# Reading a Dynein Light Chain Interface, One Substitution at a Time

Picture a tyrosine on a strand of the target, its aromatic ring touched by binder side chains from several directions. Much of this tutorial comes back to that ring. The target is a dynein light chain from Basidiomycota, and the binder is a minibinder of 89 residues. Every structure and every binding result here was calculated, not measured.

Target sequence: MSEKVDTSNETSVATKDGLGSAPKAIIKNVDMSEEMQQESVDIASHALEKFNVEKDIAAQIKKEFDRRHGPTWHVVVGKNFGSYVTHETKHFIYFYVGSLAILIWKS

Starting binder: QKKPTFAFAPDDASEEDREELEEFFEELAELLENESNREALDEILRELFGEDYLDGLSAGHVPFSVLLKRYKKDKKRYRRILRELRRRQ

Computed backbone of the complex, before any changes:
Amino acid sequence: MSEKVDTSNETSVATKDGLGSAPKAIIKNVDMSEEMQQESVDIASHALEKFNVEKDIAAQIKKEFDRRHGPTWHVVVGKNFGSYVTHETKHFIYFYVGSLAILIWKS
Amino acid sequence: QKKPTFAFAPDDASEEDREELEEFFEELAELLENESNREALDEILRELFGEDYLDGLSAGHVPFSVLLKRYKKDKKRYRRILRELRRRQ
């Protein structure tokens, strides 16, 4: 088993204050302002509190990003997937919350 | 102003297979920045992502195990194509 230790590729972001009741977010790849990175994590965490189905979580995140920043945002939520996307510069984030992968981009 | 990128969710694949696929797609993304390479690389993406590949959005999404299986089926040809395109740059 090989273990990769590369702090430049992973950034842990707190999603909720205090007692650590929410899963931690780990940013795997990003081309996005730090402010919007935190916003992405916060929106995703709130969606996870409201919905259990991956498709519903993705739809909620997309709805909020389209509302806040204008269309058109795309969101994939899941496990065991591979994705290829072409995104607008500075409008892409890929992160985990727990074992769930969340991909958000604008195109 | 647009950038290709890849995202692979956690899966049961070996670290070797995952790392090889990630390196392949990183090189593919770099080559896609050159417009003259787009047609050849879009053909590879269409083969790997199948019916889920959307030419207009240049986006694809499939189960990782499916992607890995398709890649392994034809990886020597894909890697040869990428080497040829790299050589021309």

The tyrosine is target Y84. In the starting model, binder P4, F6, L32, L45, F49 and Y53 all pack on it. Around it, the binder's first strand pairs with target residues from F81 to H87, and a second short strand pairs with G82 and Y84. Each step tries one or two substitutions in the incumbent, the best design so far. Try to answer each question before reading on.

## T5V

Is T5V tolerated without loss of predicted affinity?

Prediction: yes, tolerated, with affinity about unchanged. The incumbent stays.

Binder T5 sits in strand 1, where it pairs through its backbone with target V85, packs on target H87 and F92, and hydrogen-bonds to target N29. V5 keeps all of this except the bond to N29. Valine is close to threonine in size, so the retained packing probably makes up for the lost polar contact.

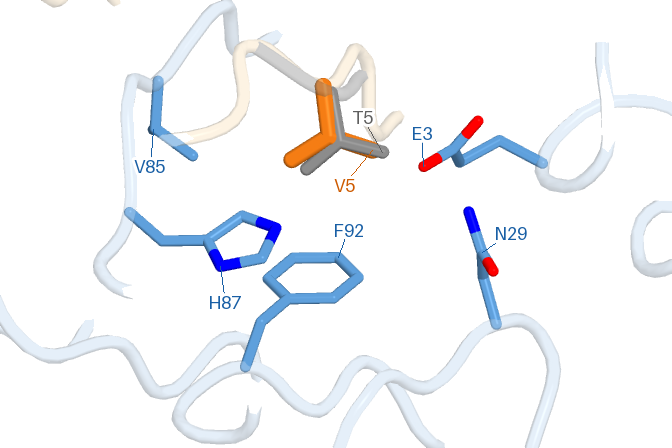
Close-up of T5V, with the old side chain gray, the new one orange, and target residues N29, V85, H87 and F92 among those in blue. In every panel, a dashed line is a polar contact in that particular model; the text goes by what most predictions agree on, which may be fewer bonds.

## S58Y and G60F

Does the pair S58Y and G60F leave the binder binding the target better or worse than the incumbent?

Prediction: worse. The incumbent stays.

Binder S58, in a loop, reaches target T86 through backbone hydrogen bonds. Binder G60, in strand 2, pairs with the backbone of target Y84. With both residues replaced by large aromatics, the model no longer settles on a placement, so there are no new contacts to read. Bulk where small residues sat may be the problem, but the pair can't say at which position.

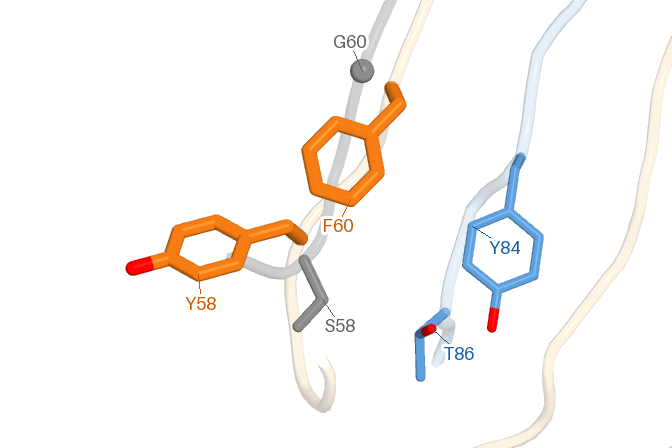
Close-up of S58Y and G60F, with target residues Y84 and T86.

## F6N and F49L

Is the variant carrying F6N and F49L worse at binding than the incumbent?

Prediction: yes, worse. The incumbent stays.

Both original side chains are aromatic and pack on target Y84: binder F6 from strand 1, and binder F49 from helix 2, where it also touches target S83. The variant has no dependable pose. A polar asparagine and a smaller leucine offer less nonpolar surface to Y84, which plausibly hurts, though the two effects can't be separated.

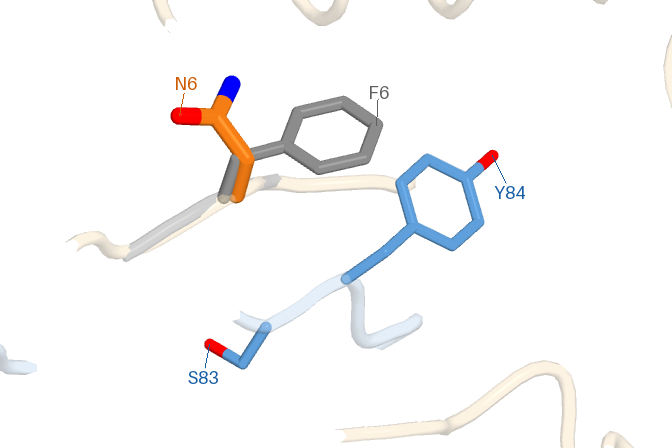
Close-up of F6N, with target residues S83 and Y84.

## F49H

Is predicted binding better after F49H, or not?

Prediction: not; it's worse. The incumbent stays.

This time position 49 changes alone. Binder F49 packs on target S83 and Y84, and histidine leaves the model unsure how the partners meet. Histidine has a ring too, but a smaller and more polar one, so an aromatic ring alone is probably not enough here.

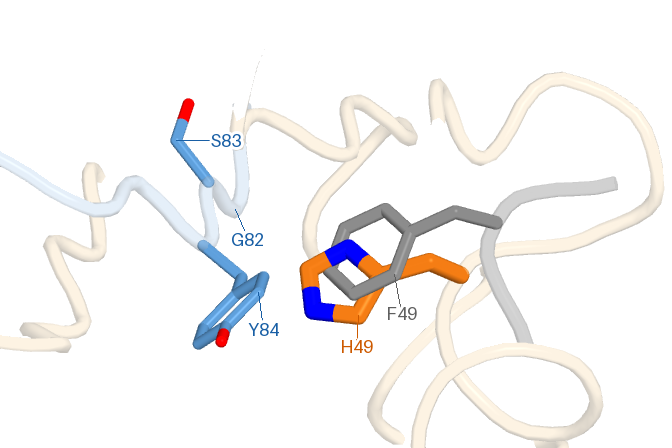
Close-up of F49H, with target residues G82, S83 and Y84.

## A7K and L67K

So if you introduce A7K and L67K, does predicted binding go down?

Prediction: yes, it drops, and by a large margin. The incumbent stays.

Binder A7, in strand 1, pairs with the backbone of target S83 while its small side chain packs on target Y94 and L103. Binder L67, in helix 3, packs on target G82. With two lysines, the pose can't be trusted. Long, charged side chains are likely costly where small or nonpolar ones were packed, but the blame can't be divided.

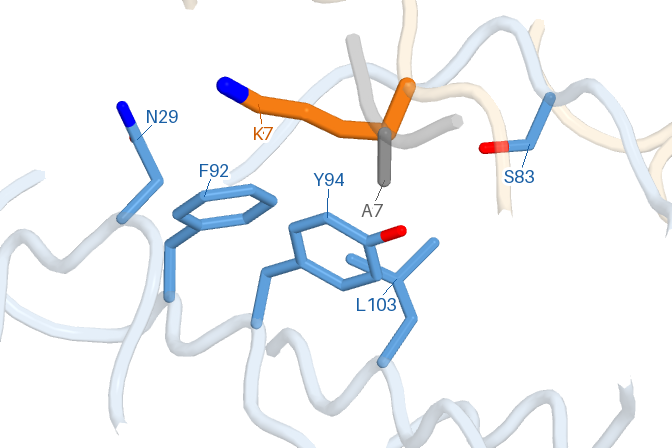
Close-up of A7K, with target residues S83, Y94 and L103 among those drawn.

## F6K and A7L

Is the pair F6K and A7L tolerated without loss of predicted affinity?

Prediction: no, affinity is lost. The incumbent stays.

These are neighbors in strand 1: binder F6 packs on target Y84, and binder A7 packs on target Y94 and L103. No reliable placement comes back for the variant. Lysine swaps an aromatic surface for a charge, and leucine is larger than alanine; either or both could be responsible.

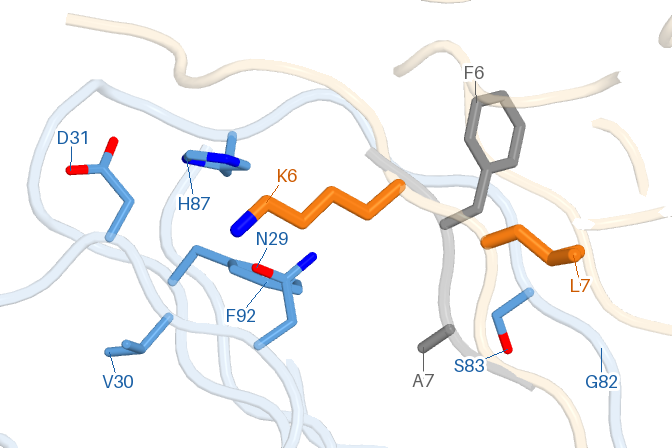
Close-up of F6K and A7L, the variant laid onto the earlier design's pose, with target residues S83, H87 and F92 among those drawn.

## K3P and F8P

Does the pair K3P and F8P leave the binder binding better or worse than the incumbent?

Prediction: far worse. The incumbent stays.

Binder K3 and F8 both lie in strand 1. K3 pairs with the backbone of target H87 and packs on that residue; F8 packs on target G82, and its backbone hydrogen-bonds to target Y94. The variant's pose is unresolved. Proline has no backbone N–H to give to a hydrogen bond, so two of them in a pairing strand are a likely source of the damage.

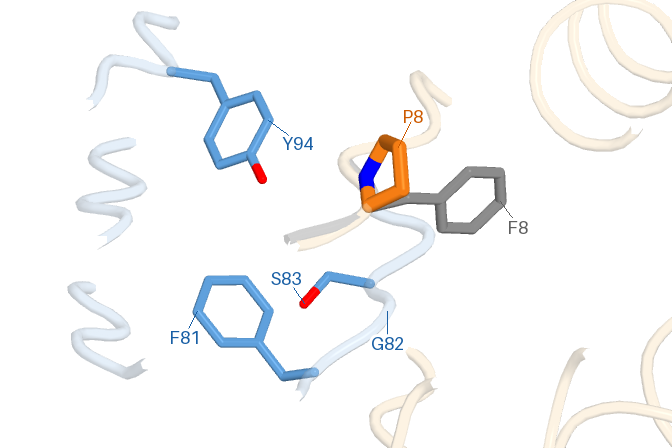
Close-up of F8P, with target residues F81, G82, S83 and Y94.

## F6L and G60R

Is the variant carrying F6L and G60R worse at binding than the incumbent?

Prediction: yes, worse. The incumbent stays.

Here the new contacts can be read. Binder L6 still packs on target Y84 and adds a backbone hydrogen bond to target N29. Binder R60 keeps its backbone pairing with Y84. Nearby, binder T5 trades its hydrogen bond to N29 for one to target H87. Nothing in this list explains the decline.

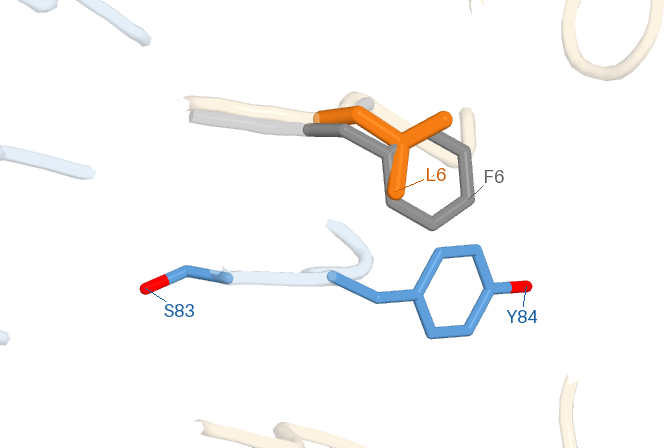
Close-up of F6L, with target residues S83 and Y84.

## K2H and F6Y

Is predicted binding better after K2H and F6Y, or not?

Prediction: not better; about unchanged. The incumbent stays.

Binder K2, in strand 1, packs on target T86; H2 packs on T86 and also on target H87 and E88. Binder F6 packs on target Y84, whereas Y6 makes only light contact with Y84 and its neighbors N29, S83 and F92. The wider contact at position 2 may offset the looser one at position 6.

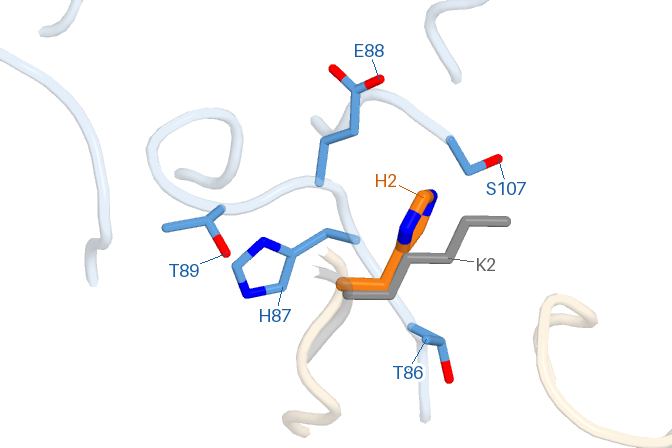
Close-up of K2H, with target residues T86, H87 and E88 among those drawn.

## A9M and H61K

So if you introduce A9M and H61K, does predicted binding go down?

Prediction: yes, it drops. The incumbent stays.

Binder A9, in strand 1, pairs with and packs on target F81, and its backbone also bonds to target Y94. Binder H61, in strand 2, packs on target V76 and F81 and hydrogen-bonds to target S83. Afterward the model can't place the interface clearly. Both new side chains are long and flexible, and lysine adds charge beside nonpolar residues, so a poorer fit around F81 is plausible.

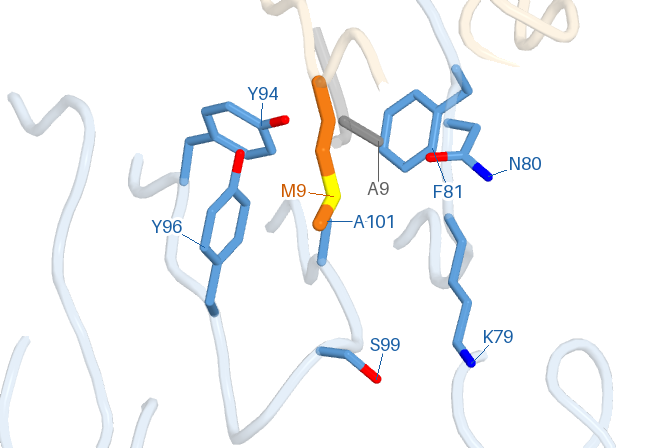
Close-up of A9M, with target residues F81, Y94 and A101 among those drawn.

## F64W

Is F64W tolerated without loss of predicted affinity?

Prediction: yes, with affinity about the same. The incumbent stays.

Binder F64, in helix 3, pairs with the backbone of target N80 and packs on target N80 and F81. W64 keeps the pairing and the contact with F81 but no longer packs on N80. Binder H61 also shifts, packing on target S83 instead of F81 and losing its hydrogen bond to S83. Tryptophan is another large aromatic, which probably preserves what matters at position 64.

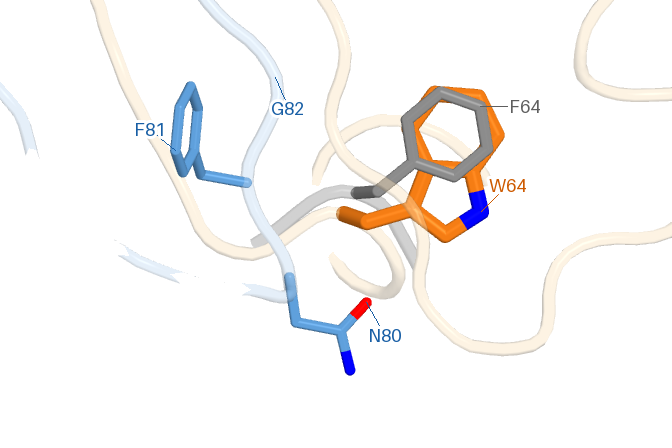
Close-up of F64W, with target residues N80, F81 and G82.

## D11G

Does D11G leave the binder binding the target better or worse than the incumbent?

Prediction: better. The substitution is carried forward, and this variant becomes the incumbent.

Binder D11, in a loop, packs on target N80. G11 gives that up and forms a backbone-to-backbone hydrogen bond with target K79. Having no side chain, glycine may let the two backbones come closer. There are costs: binder T5 loses its bond to target N29 and its packing on target H87, yet the overall prediction still improves.

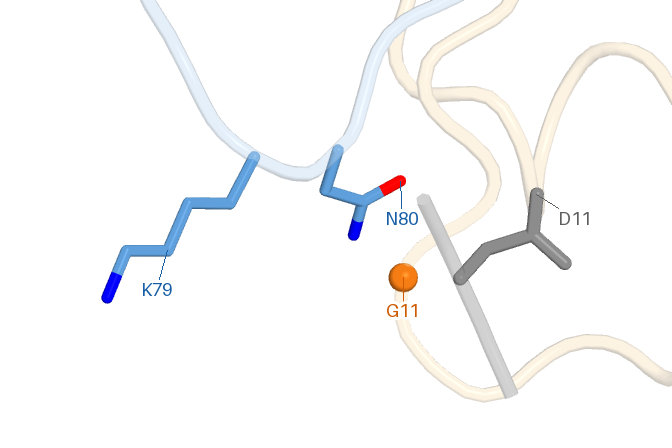
Close-up of D11G, with target residues K79 and N80.

## F49Y and S58E

Is the variant carrying F49Y and S58E worse at binding than the incumbent?

Prediction: no, it's better. Both substitutions are carried forward in the new incumbent.

Binder Y49 still packs on target Y84, now with target G82 beside it, and its side chain hydrogen-bonds to the backbone of both. Binder E58 keeps the same backbone bonds to target T86 that S58 made. Tyrosine keeps the aromatic ring and adds a polar group, a likely contributor, but E58 was never tested apart from it.

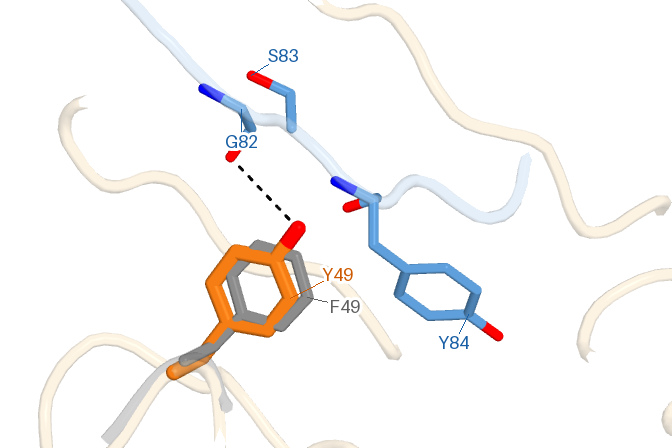
Close-up of F49Y, with target residues G82, S83 and Y84.

## L45F and F64Y

Is predicted binding better after L45F and F64Y, or not?

Prediction: not; it's far worse. The incumbent stays.

Binder F45, in helix 2, packs on target Y84 just as L45 did. Binder Y64 keeps its backbone bond to target N80 and its packing on target F81, and adds packing on N80. The visible loss is elsewhere: binder Y49 no longer hydrogen-bonds to the backbone of target G82 and Y84. That may contribute, though it hardly accounts for so large a fall.

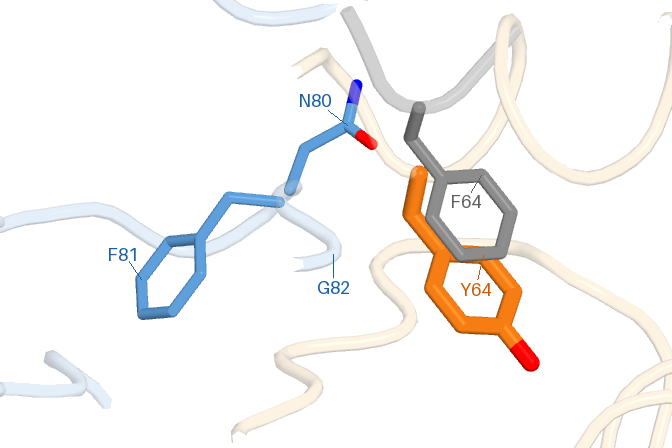
Close-up of F64Y, with target residues N80, F81 and G82.

## F8D and F64Y

So if you introduce F8D and F64Y, does predicted binding go down?

Prediction: yes, it drops by a large margin. The incumbent stays.

Binder D8 still packs on target G82, and its side chain gains a hydrogen bond to the backbone of target S83. Binder Y64 again adds packing on target N80, and again binder Y49 loses its bonds to G82 and Y84. Replacing a nonpolar aromatic with a negative charge is a plausible cost that the new bond doesn't repay, but F64Y may share the blame.

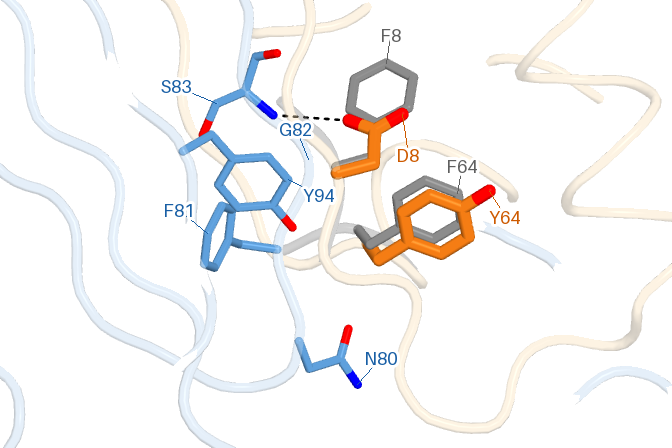
Close-up of F8D and F64Y, with target residues N80, F81, G82, S83 and Y94.

## A29L and E58N

Is the pair A29L and E58N tolerated without loss of predicted affinity?

Prediction: yes, and affinity even improves. Both substitutions are carried forward.

Binder A29, in helix 1, has no lasting contact with the target; L29 just grazes target Y84. Binder N58 keeps the backbone bonds to target T86. Nearby, binder F25 now packs on Y84, and the backbone of binder S65 bonds to target N80. Leucine's added nonpolar surface near Y84 may help, but the pair leaves the credit undivided.

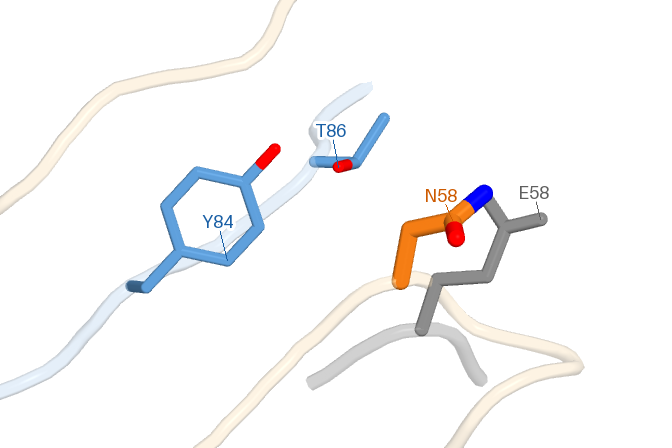
Close-up of E58N, with target residues Y84 and T86.

## The overall best

The last incumbent is the best design overall, predicted to bind far better than the start. It carries D11G, A29L, F49Y and, at position 58, asparagine in place of the original serine.

Final binder: QKKPTFAFAPGDASEEDREELEEFFEELLELLENESNREALDEILRELYGEDYLDGLNAGHVPFSVLLKRYKKDKKRYRRILRELRRRQ

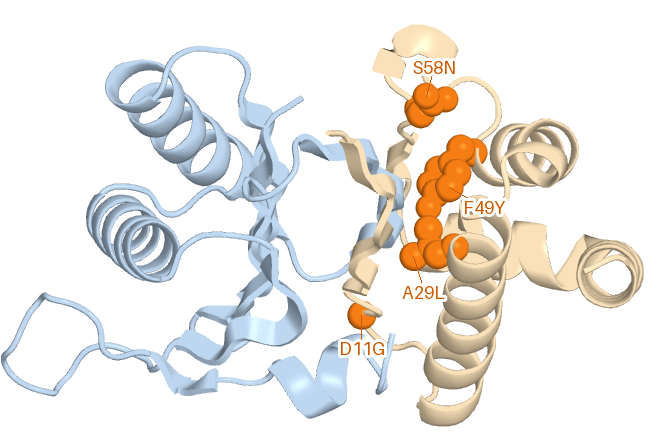
The whole final complex, target pale blue and binder pale orange, with the side chains that differ from the start as orange spheres.

## What this target wants from a binder

The predictions favor a nonpolar, largely aromatic cluster around target Y84, built from binder P4, F25, L32, L45, Y49 and Y53. Position 49 gives the clearest lesson: histidine alone does worse, while tyrosine, tested with a change at 58, comes with a gain. Position 6 is less certain. Asparagine, lysine and leucine each appear in weaker pairs, and tyrosine in a neutral one.

Strand 1 needs its backbone free to pair with the target, so proline is best avoided there. Small alanines suit positions 7 and 9, and a nonpolar aromatic suits position 8, although every challenge to these came in a pair. At position 5, valine serves as well as threonine.

At position 64, phenylalanine and tryptophan look interchangeable, while tyrosine appears only in two much weaker pairs. Glycine is favored at position 11, where it was tested alone. Position 58 bonds through its backbone and accepts serine, glutamate or asparagine; a bulky tyrosine there was part of a losing pair. Glycine at 60 is the safer choice, since both pairs that replaced it did worse.

Above all, the predictions advise against lysine in the packed parts of this interface: every pair that placed one at positions 6, 7, 61 or 67 lost ground.